Researcher: The target is a head-tail connector protein from Pectinatus frisingensis, possibly just one domain of it, and the binder is a nanobody.

Target sequence: MSVTLDEAKLYLRVDSTVEDDLINNLIAASESYLKDAVTDYDVNISNDNFAAKAKIAQLTIITEMYENRNSTQDGAKDYGYVIRTLITQMQYWSSS

Starting design: EVQLQESGGGLVQAGGSLRLSCAASGSILSDYVFGWYRQAPGKQREVVAVIFGKSKAYYVDSVKGRFTISRDNAKNTVYLQMNSLKPEDTAVYYCNVASLGSPGYSEWGKGTLVTVSS

The predicted pose of the binder on its target:
Amino acid sequence: MSVTLDEAKLYLRVDSTVEDDLINNLIAASESYLKDAVTDYDVNISNDNFAAKAKIAQLTIITEMYENRNSTQDGAKDYGYVIRTLITQMQYWSSS
Amino acid sequence: EVQLQESGGGLVQAGGSLRLSCAASGSILSDYVFGWYRQAPGKQREVVAVIFGKSKAYYVDSVKGRFTISRDNAKNTVYLQMNSLKPEDTAVYYCNVASLGSPGYSEWGKGTLVTVSS
Repeated sequence: MSVTLDEAKLYLRVDSTVEDDLINNLIAASESYLKDAVTDYDVNISNDNFAAKAKIAQLTIITEMYENRNSTQDGAKDYGYVIRTLITQMQYWSSS
Repeated sequence: EVQLQESGGGLVQAGGSLRLSCAASGSILSDYVFGWYRQAPGKQREVVAVIFGKSKAYYVDSVKGRFTISRDNAKNTVYLQMNSLKPEDTAVYYCNVASLGSPGYSEWGKGTLVTVSS
């Protein structure tokens, strides 16, 4: 389940259209990254809890990509840990 | 401001290959994000591939393993190598640039037609 442009803009607190092309590029990149990083993504995405975690992970990746253009050095460390943790949880996902 | 011009489209048999080029009129900066998009007749424009910074490339599922996006900053050019082409890849292909460092900066090329015959 891919993040929509409106969802990404809401999460990023962007309320104009001038950055839509950039944000669409980030949505595409983050989805590809997540699918490559998580084995069985396509199988597990039908599970509601997995899909909810996948959306949060994608929004987090988009935010890291977006905010690094305006960067502080503190954010880089936190973004790496948070994204890595989310991916680990999804990678070792077990059906319940 | 960068202006973009695509080239390399044409008619090709299924299973064939094409290499698209997107020439930029100025220097390609490290904070530029390039995307290849395509629009088939009667369909919405869709993303194909995106490249960040120096070489971080991302692809939609339908082209993974077949298409490769790359950039050559010395030539101010972004490429899309398209292998194992299918009739479903028939579309006008557009290059987009947006900047992570300059809010609102975005440019599109005019497009290049790729036709894949069965």

How does the nanobody sit?

Modeller: Structures and outcomes here are all computed, not measured, with each effect coming from a comparison of predicted interfaces. Numbering runs sequentially along each chain, not by an antibody scheme.

The nanobody lies along a mostly helical surface. Its CDR3 covers the target's Asp21, Leu22 and Arg69, while CDR2 covers Leu26, Ala29, Ser32, Tyr33 and Met65. In between, the binder's Tyr37 and Asn96 hydrogen-bond to the target's Asn25. Framework residues Asp61 and Lys64 form salt bridges with the target's Lys35 and Asp36. Each trial is compared with the template, the best design up to that point.

Researcher: What happens with isoleucine in place of Tyr58, in CDR2, and tyrosine in place of Ala98, in CDR3?

Modeller: The pair is predicted to weaken binding greatly, and no reliable pose emerges. Tyr58 lay against the target's Ala29, Ser32 and Tyr33, and Ala98 against its Leu22. Losing a broad ring or crowding a small site could each be responsible.

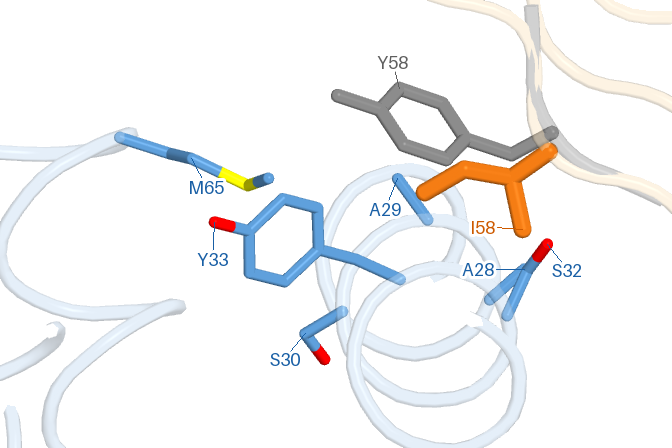
Isoleucine in place of Tyr58, overlaid on the template's pose near the target's Ala29, Ser32 and Tyr33, with the old side chain gray, the new one orange and target residues blue. The close-ups each come from a single predicted structure, whose polar contacts are dashed; the text counts only contacts that most of the models share.

Researcher: And glycine in place of Pro103 with glutamate in place of Ser106, both in CDR3?

Modeller: That design is far less likely to bind, by the model, which cannot place it confidently. Ser106 hydrogen-bonded to the target's Asp21, which glutamate would probably repel. Pro103 only grazed the target's Glu19 and Arg69, but glycine may loosen the loop.

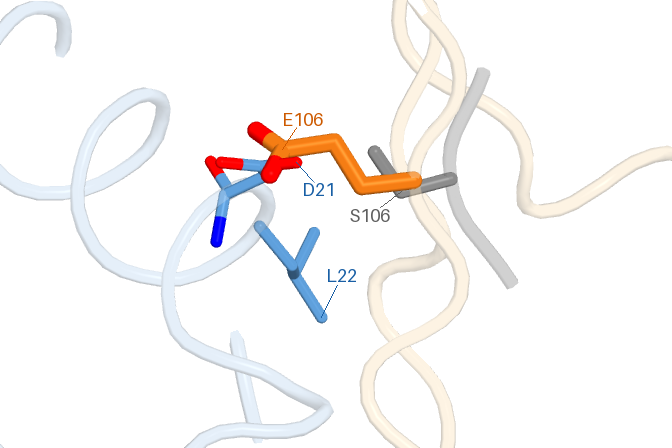
Glutamate in place of Ser106, overlaid on the template's pose beside the target's Asp21 and Leu22.

Researcher: What about phenylalanine in place of Val33, in CDR1, with lysine in place of Ser106?

Modeller: It comes out far behind in the prediction, with no dependable pose. Lysine complements the target's Asp21 in charge, but may be too long to replace serine's close hydrogen bond. Phenylalanine may also crowd the target's Asn25, where Val33 rested.

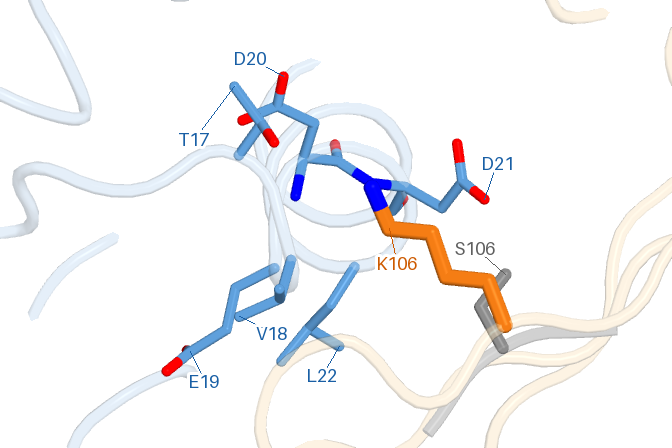
Lysine in place of Ser106, overlaid on the template's pose near the target's Glu19, Asp20 and Asp21.

Researcher: How does methionine in place of Phe52, in CDR2, fare alone?

Modeller: It is predicted to strengthen binding, and it becomes the template. Phenylalanine touched the target's Leu26, Ala29 and Met65, and methionine keeps Leu26 and Met65. Dropping a contact does not explain a gain, but a flexible chain may fit this hydrophobic patch more easily than a rigid ring.

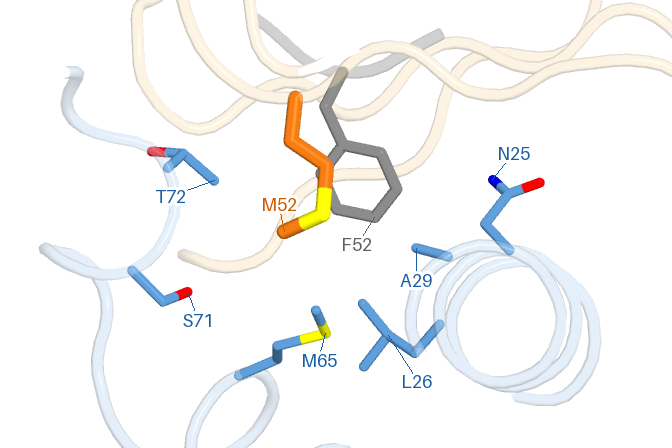
Methionine in place of Phe52, with the target's Leu26, Ala29 and Met65.

Researcher: Suppose we take leucine in place of Tyr58 and serine in place of Gly101, in CDR3?

Modeller: Together they are predicted to be very damaging, leaving the pose uncertain. Gly101 only brushed the target's Arg69, whereas Tyr58 spread over Ala29, Ser32 and Tyr33. Leucine is hydrophobic but lacks that flat face, making it the likelier cause, though this trial cannot separate them.

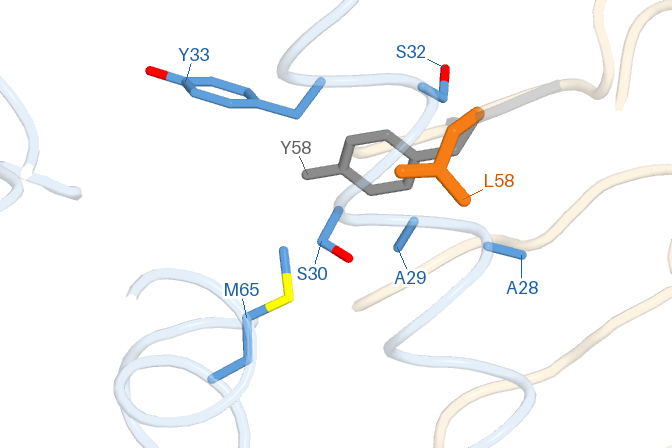
Leucine in place of Tyr58, overlaid on the template's pose by the target's Ala29, Ser32 and Tyr33.

Researcher: Leucine in place of Val33, with arginine in place of Gly104 in CDR3?

Modeller: By the model, binding becomes much less likely, and no convincing complex forms. Gly104 skimmed the target's Val18 and Glu19. Arginine could in principle pair with that glutamate, but the loop may need glycine's flexibility, or leucine may be too large against the target's Asn25.

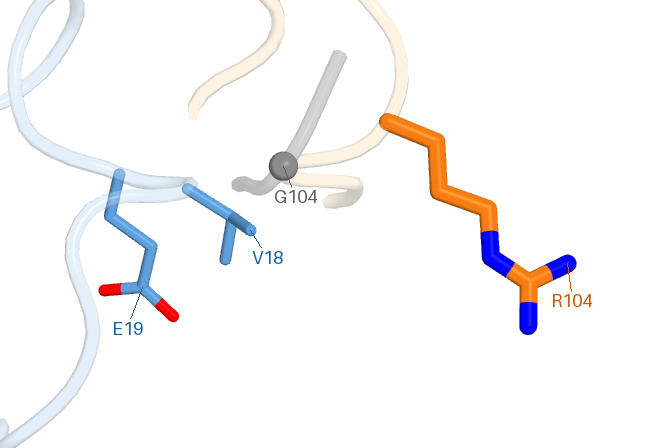
Arginine in place of Gly104, overlaid on the template's pose near the target's Val18 and Glu19.

Researcher: Within CDR2, what of lysine in place of Gly53 and phenylalanine in place of Tyr59?

Modeller: This pair comes out behind in the prediction. Gly53 hardly reached the target's Thr72, while the lysine hydrogen-bonds to the backbone of Arg69. Position 59 keeps its backbone hydrogen bond to the target's Ser32, which needs no hydroxyl, and the binder's Val33 gains contact with Leu22. The contacts do not explain the decline.

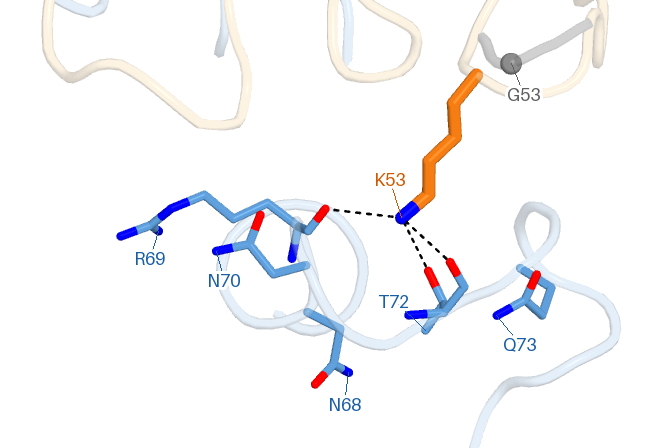
Lysine in place of Gly53, with the target's Arg69, Asn70 and Thr72.

Researcher: And threonine in place of Lys56, also in CDR2?

Modeller: The substitution is predicted to weaken binding. Lysine hydrogen-bonded to the backbone of the target's Gln73, and threonine merely grazes Asp74. It is probably too short to make that bond, and it gives up a positive charge near the aspartate.

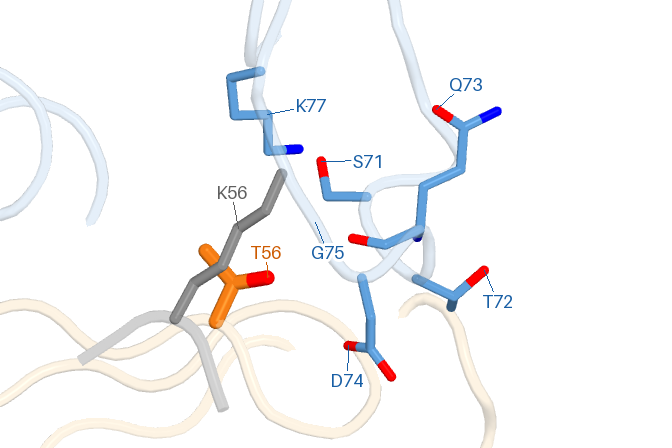
Threonine in place of Lys56, with the target's Gln73 and Asp74.

Researcher: What comes of asparagine in place of Lys54, in CDR2, with serine in place of Ala98?

Modeller: The combination is predicted to be advantageous, so the template now carries both alongside Met52. Ser98 keeps alanine's contact with the target's Leu22 and adds a hydrogen bond to Asn25. Lys54 had only a faint contact with the target's Asp74, Asn54 has no lasting one, and Met52 loses the target's Met65. A small hydroxyl reaching Asn25 is a plausible reason for the gain, but neither substitution is isolated.

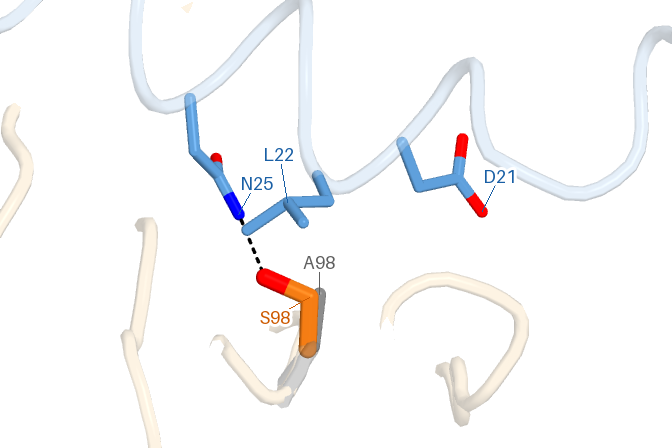
Serine in place of Ala98, with the target's Asp21, Leu22 and Asn25.

Researcher: How about isoleucine in place of Leu100, in CDR3?

Modeller: It comes out about level in the prediction, so leucine stays. Leucine sits against the target's Leu22, Leu26 and Arg69, while isoleucine only brushes Leu22, Met65, Tyr66, Asn68 and Ser71. This site seems not to demand one exact hydrophobic shape.

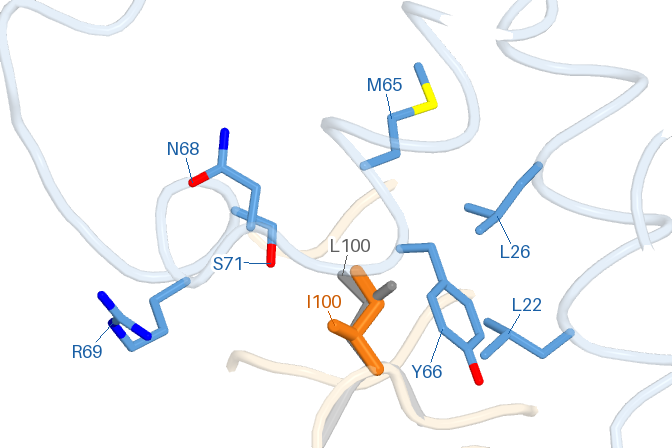
Isoleucine in place of Leu100, with the target's Leu22, Leu26, Met65, Tyr66 and Arg69.

Researcher: And tyrosine in place of Leu100 with phenylalanine in place of Pro103?

Modeller: They are predicted to be tolerated, with no real gain, and the template is unchanged. Tyr100 keeps the target's Leu22 and Arg69, trades Leu26 for Tyr66 and hydrogen-bonds to the backbone of Met65. Pro103 in this template nestles against the target's Glu19, Leu22, Tyr66 and Arg69, but phenylalanine holds no steady contact. The binder's Val33 picks up Leu22, and its Gly101 backbone bonds to Glu19. Gains and losses may cancel.

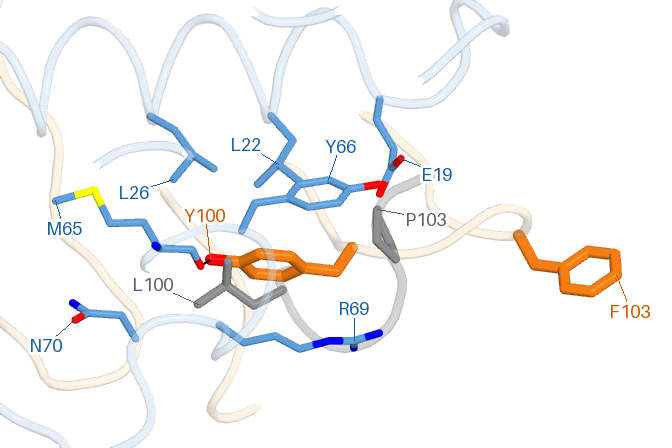
Tyrosine in place of Leu100 and phenylalanine in place of Pro103, with the target's Glu19, Leu22, Met65, Tyr66 and Arg69.

Researcher: What about asparagine in place of Ser98 and glutamate in place of Leu100?

Modeller: The prediction puts this design far behind. Asn98 touches the target's Asp21 and Leu22 and bonds to the Leu22 backbone, but serine's bond to Asn25 is gone. Glu100 retains only Arg69, without a salt bridge. Elsewhere in the binder, Val33 moves from Asn25 to Leu22, Pro103 loses Glu19 and Leu22, and Met52 and Tyr58 gain Met65. A charge beside the target's leucines may be costly, as may the weaker hold on Asn25.

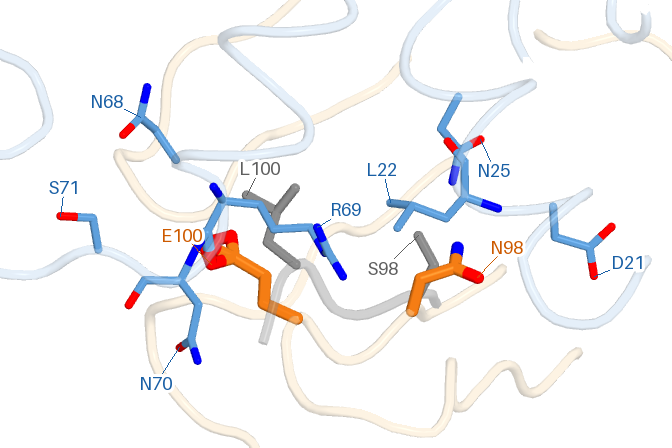
Asparagine in place of Ser98 and glutamate in place of Leu100, with the target's Asp21, Leu22, Asn25 and Arg69.

Researcher: Proline in place of Tyr58, together with proline in place of Gly104?

Modeller: Predicted binding weakens sharply, and the nanobody finds no settled position. The aromatic cover over the target's Ala29, Ser32 and Tyr33 is removed, as is the glycine near Val18 and Glu19. Proline restricts the backbone and cannot donate a backbone hydrogen bond, so either substitution could distort its surroundings.

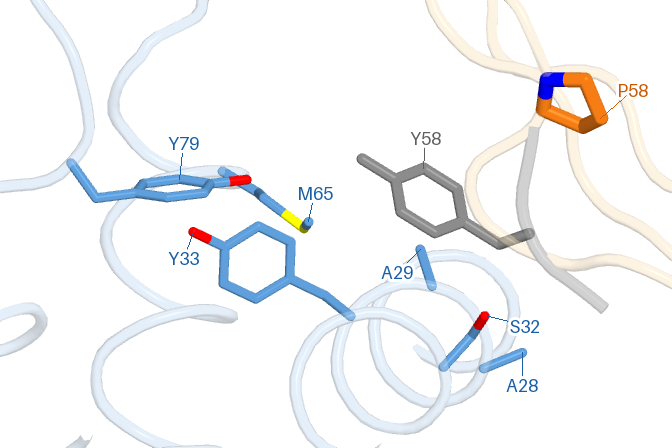
Proline in place of Tyr58, overlaid on the template's pose near the target's Ala29, Ser32 and Tyr33.

Researcher: How does tryptophan in place of Tyr58 do by itself?

Modeller: It is less likely to bind, by the model. Tryptophan covers the same target residues, Ala29, Ser32 and Tyr33, but the binder's Met52 loses Leu26. An aromatic face seems to preserve the pose, while the larger ring may disturb neighbouring packing.

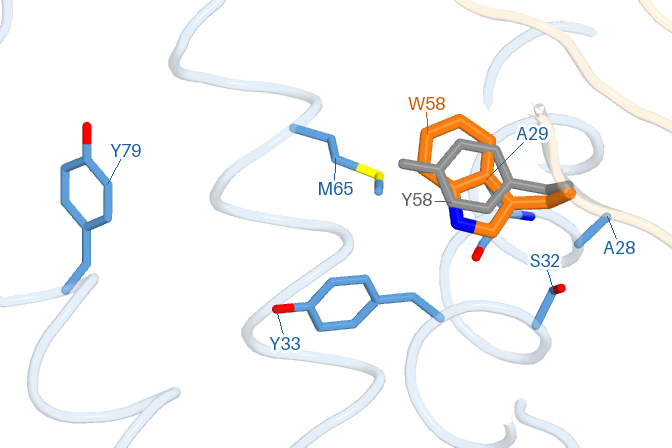
Tryptophan in place of Tyr58, with the target's Ala29, Ser32, Tyr33 and Met65.

Researcher: And serine in place of Gly101 alone?

Modeller: It is predicted to leave binding much the same, and is not carried forward. Both residues make only glancing contact with the target's Arg69. That points to Leu58 as the problem in the earlier pairing, although the template has changed since.

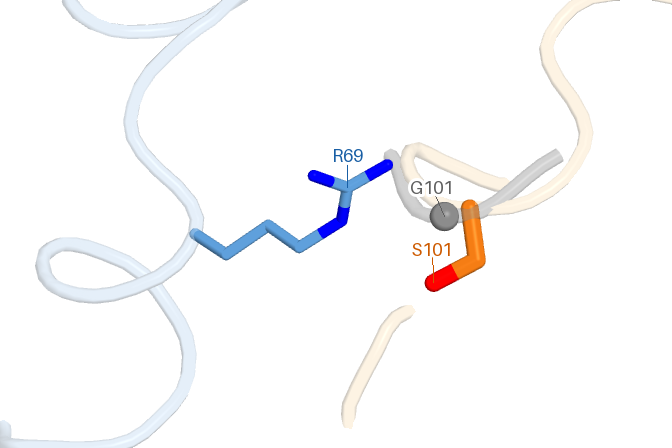
Serine in place of Gly101, beside the target's Arg69.

Researcher: What of lysine in place of Tyr58 with proline in place of Gly101?

Modeller: This design is predicted to suffer heavy damage, with no trustworthy pose. Lysine puts a slender, charged chain where a ring covered the target's uncharged Ala29, Ser32 and Tyr33. That fits the other results at position 58, but proline could also strain CDR3 near the target's Arg69.

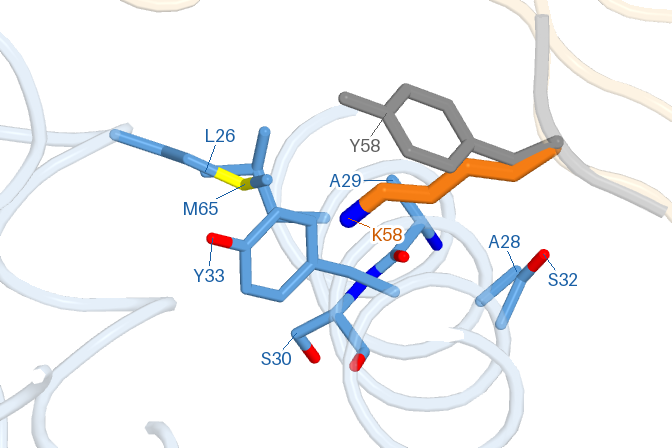
Lysine in place of Tyr58, overlaid on the template's pose by the target's Ala29, Ser32 and Tyr33.

Researcher: And tryptophan in place of Val50, in CDR2, with tyrosine in place of Ser99, in CDR3?

Modeller: The model makes it much less likely to bind and gives no clear placement. Val50 lay directly against the target's Asn25, where tryptophan probably has no room. Ser99 was only lightly in touch with Leu22, and a ring there may add to the crowding.

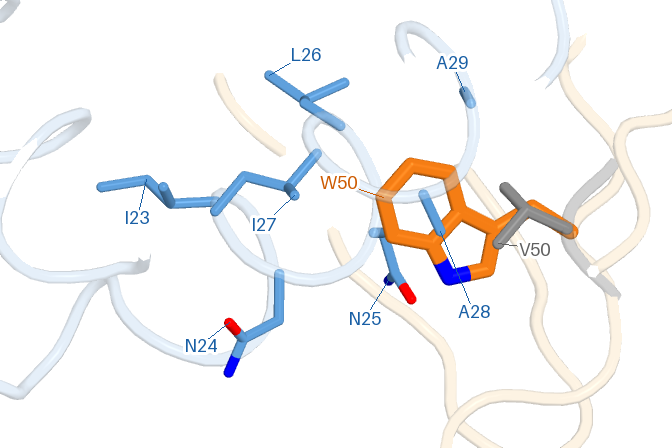
Tryptophan in place of Val50, overlaid on the template's pose near the target's Asn25, Leu26 and Ala29.

Researcher: Which design is best overall?

Modeller: The one with methionine in place of Phe52, asparagine in place of Lys54 and serine in place of Ala98. It comes out far ahead of the start in the prediction, with a confidently modelled interface.

Final design: EVQLQESGGGLVQAGGSLRLSCAASGSILSDYVFGWYRQAPGKQREVVAVIMGNSKAYYVDSVKGRFTISRDNAKNTVYLQMNSLKPEDTAVYYCNVSSLGSPGYSEWGKGTLVTVSS

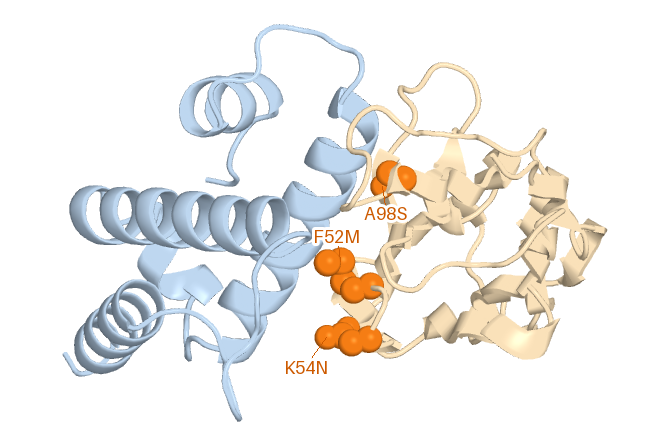
The whole final complex, with the target pale blue, the binder pale orange and the side chains that differ from the start as orange spheres.

Researcher: So what does this target want from a binder?

Modeller: The predictions favor compact side chains and hydrogen bonds around the target's Asn25: the binder's Val33 and Val50 for packing, and Tyr37, Asn96 and Ser98 as polar partners. The target's Asp21 is served by Ser106 and Trp108, and its Lys35 and Asp36 by the opposite charges of Asp61 and Lys64.

On the hydrophobic side, they favor flexible methionine at binder position 52 against the target's Leu26, and tyrosine at 58 over Ala29, Ser32 and Tyr33. Position 100 accepts several uncharged, largely hydrophobic side chains near the target's Leu22 and Arg69. At 56, lysine is preferred to threonine.

They argue against replacing Tyr58, enlarging positions 33 or 50, and placing a charge at 100 or 106. Most of those warnings come from paired substitutions, so the blame on any one position remains an inference.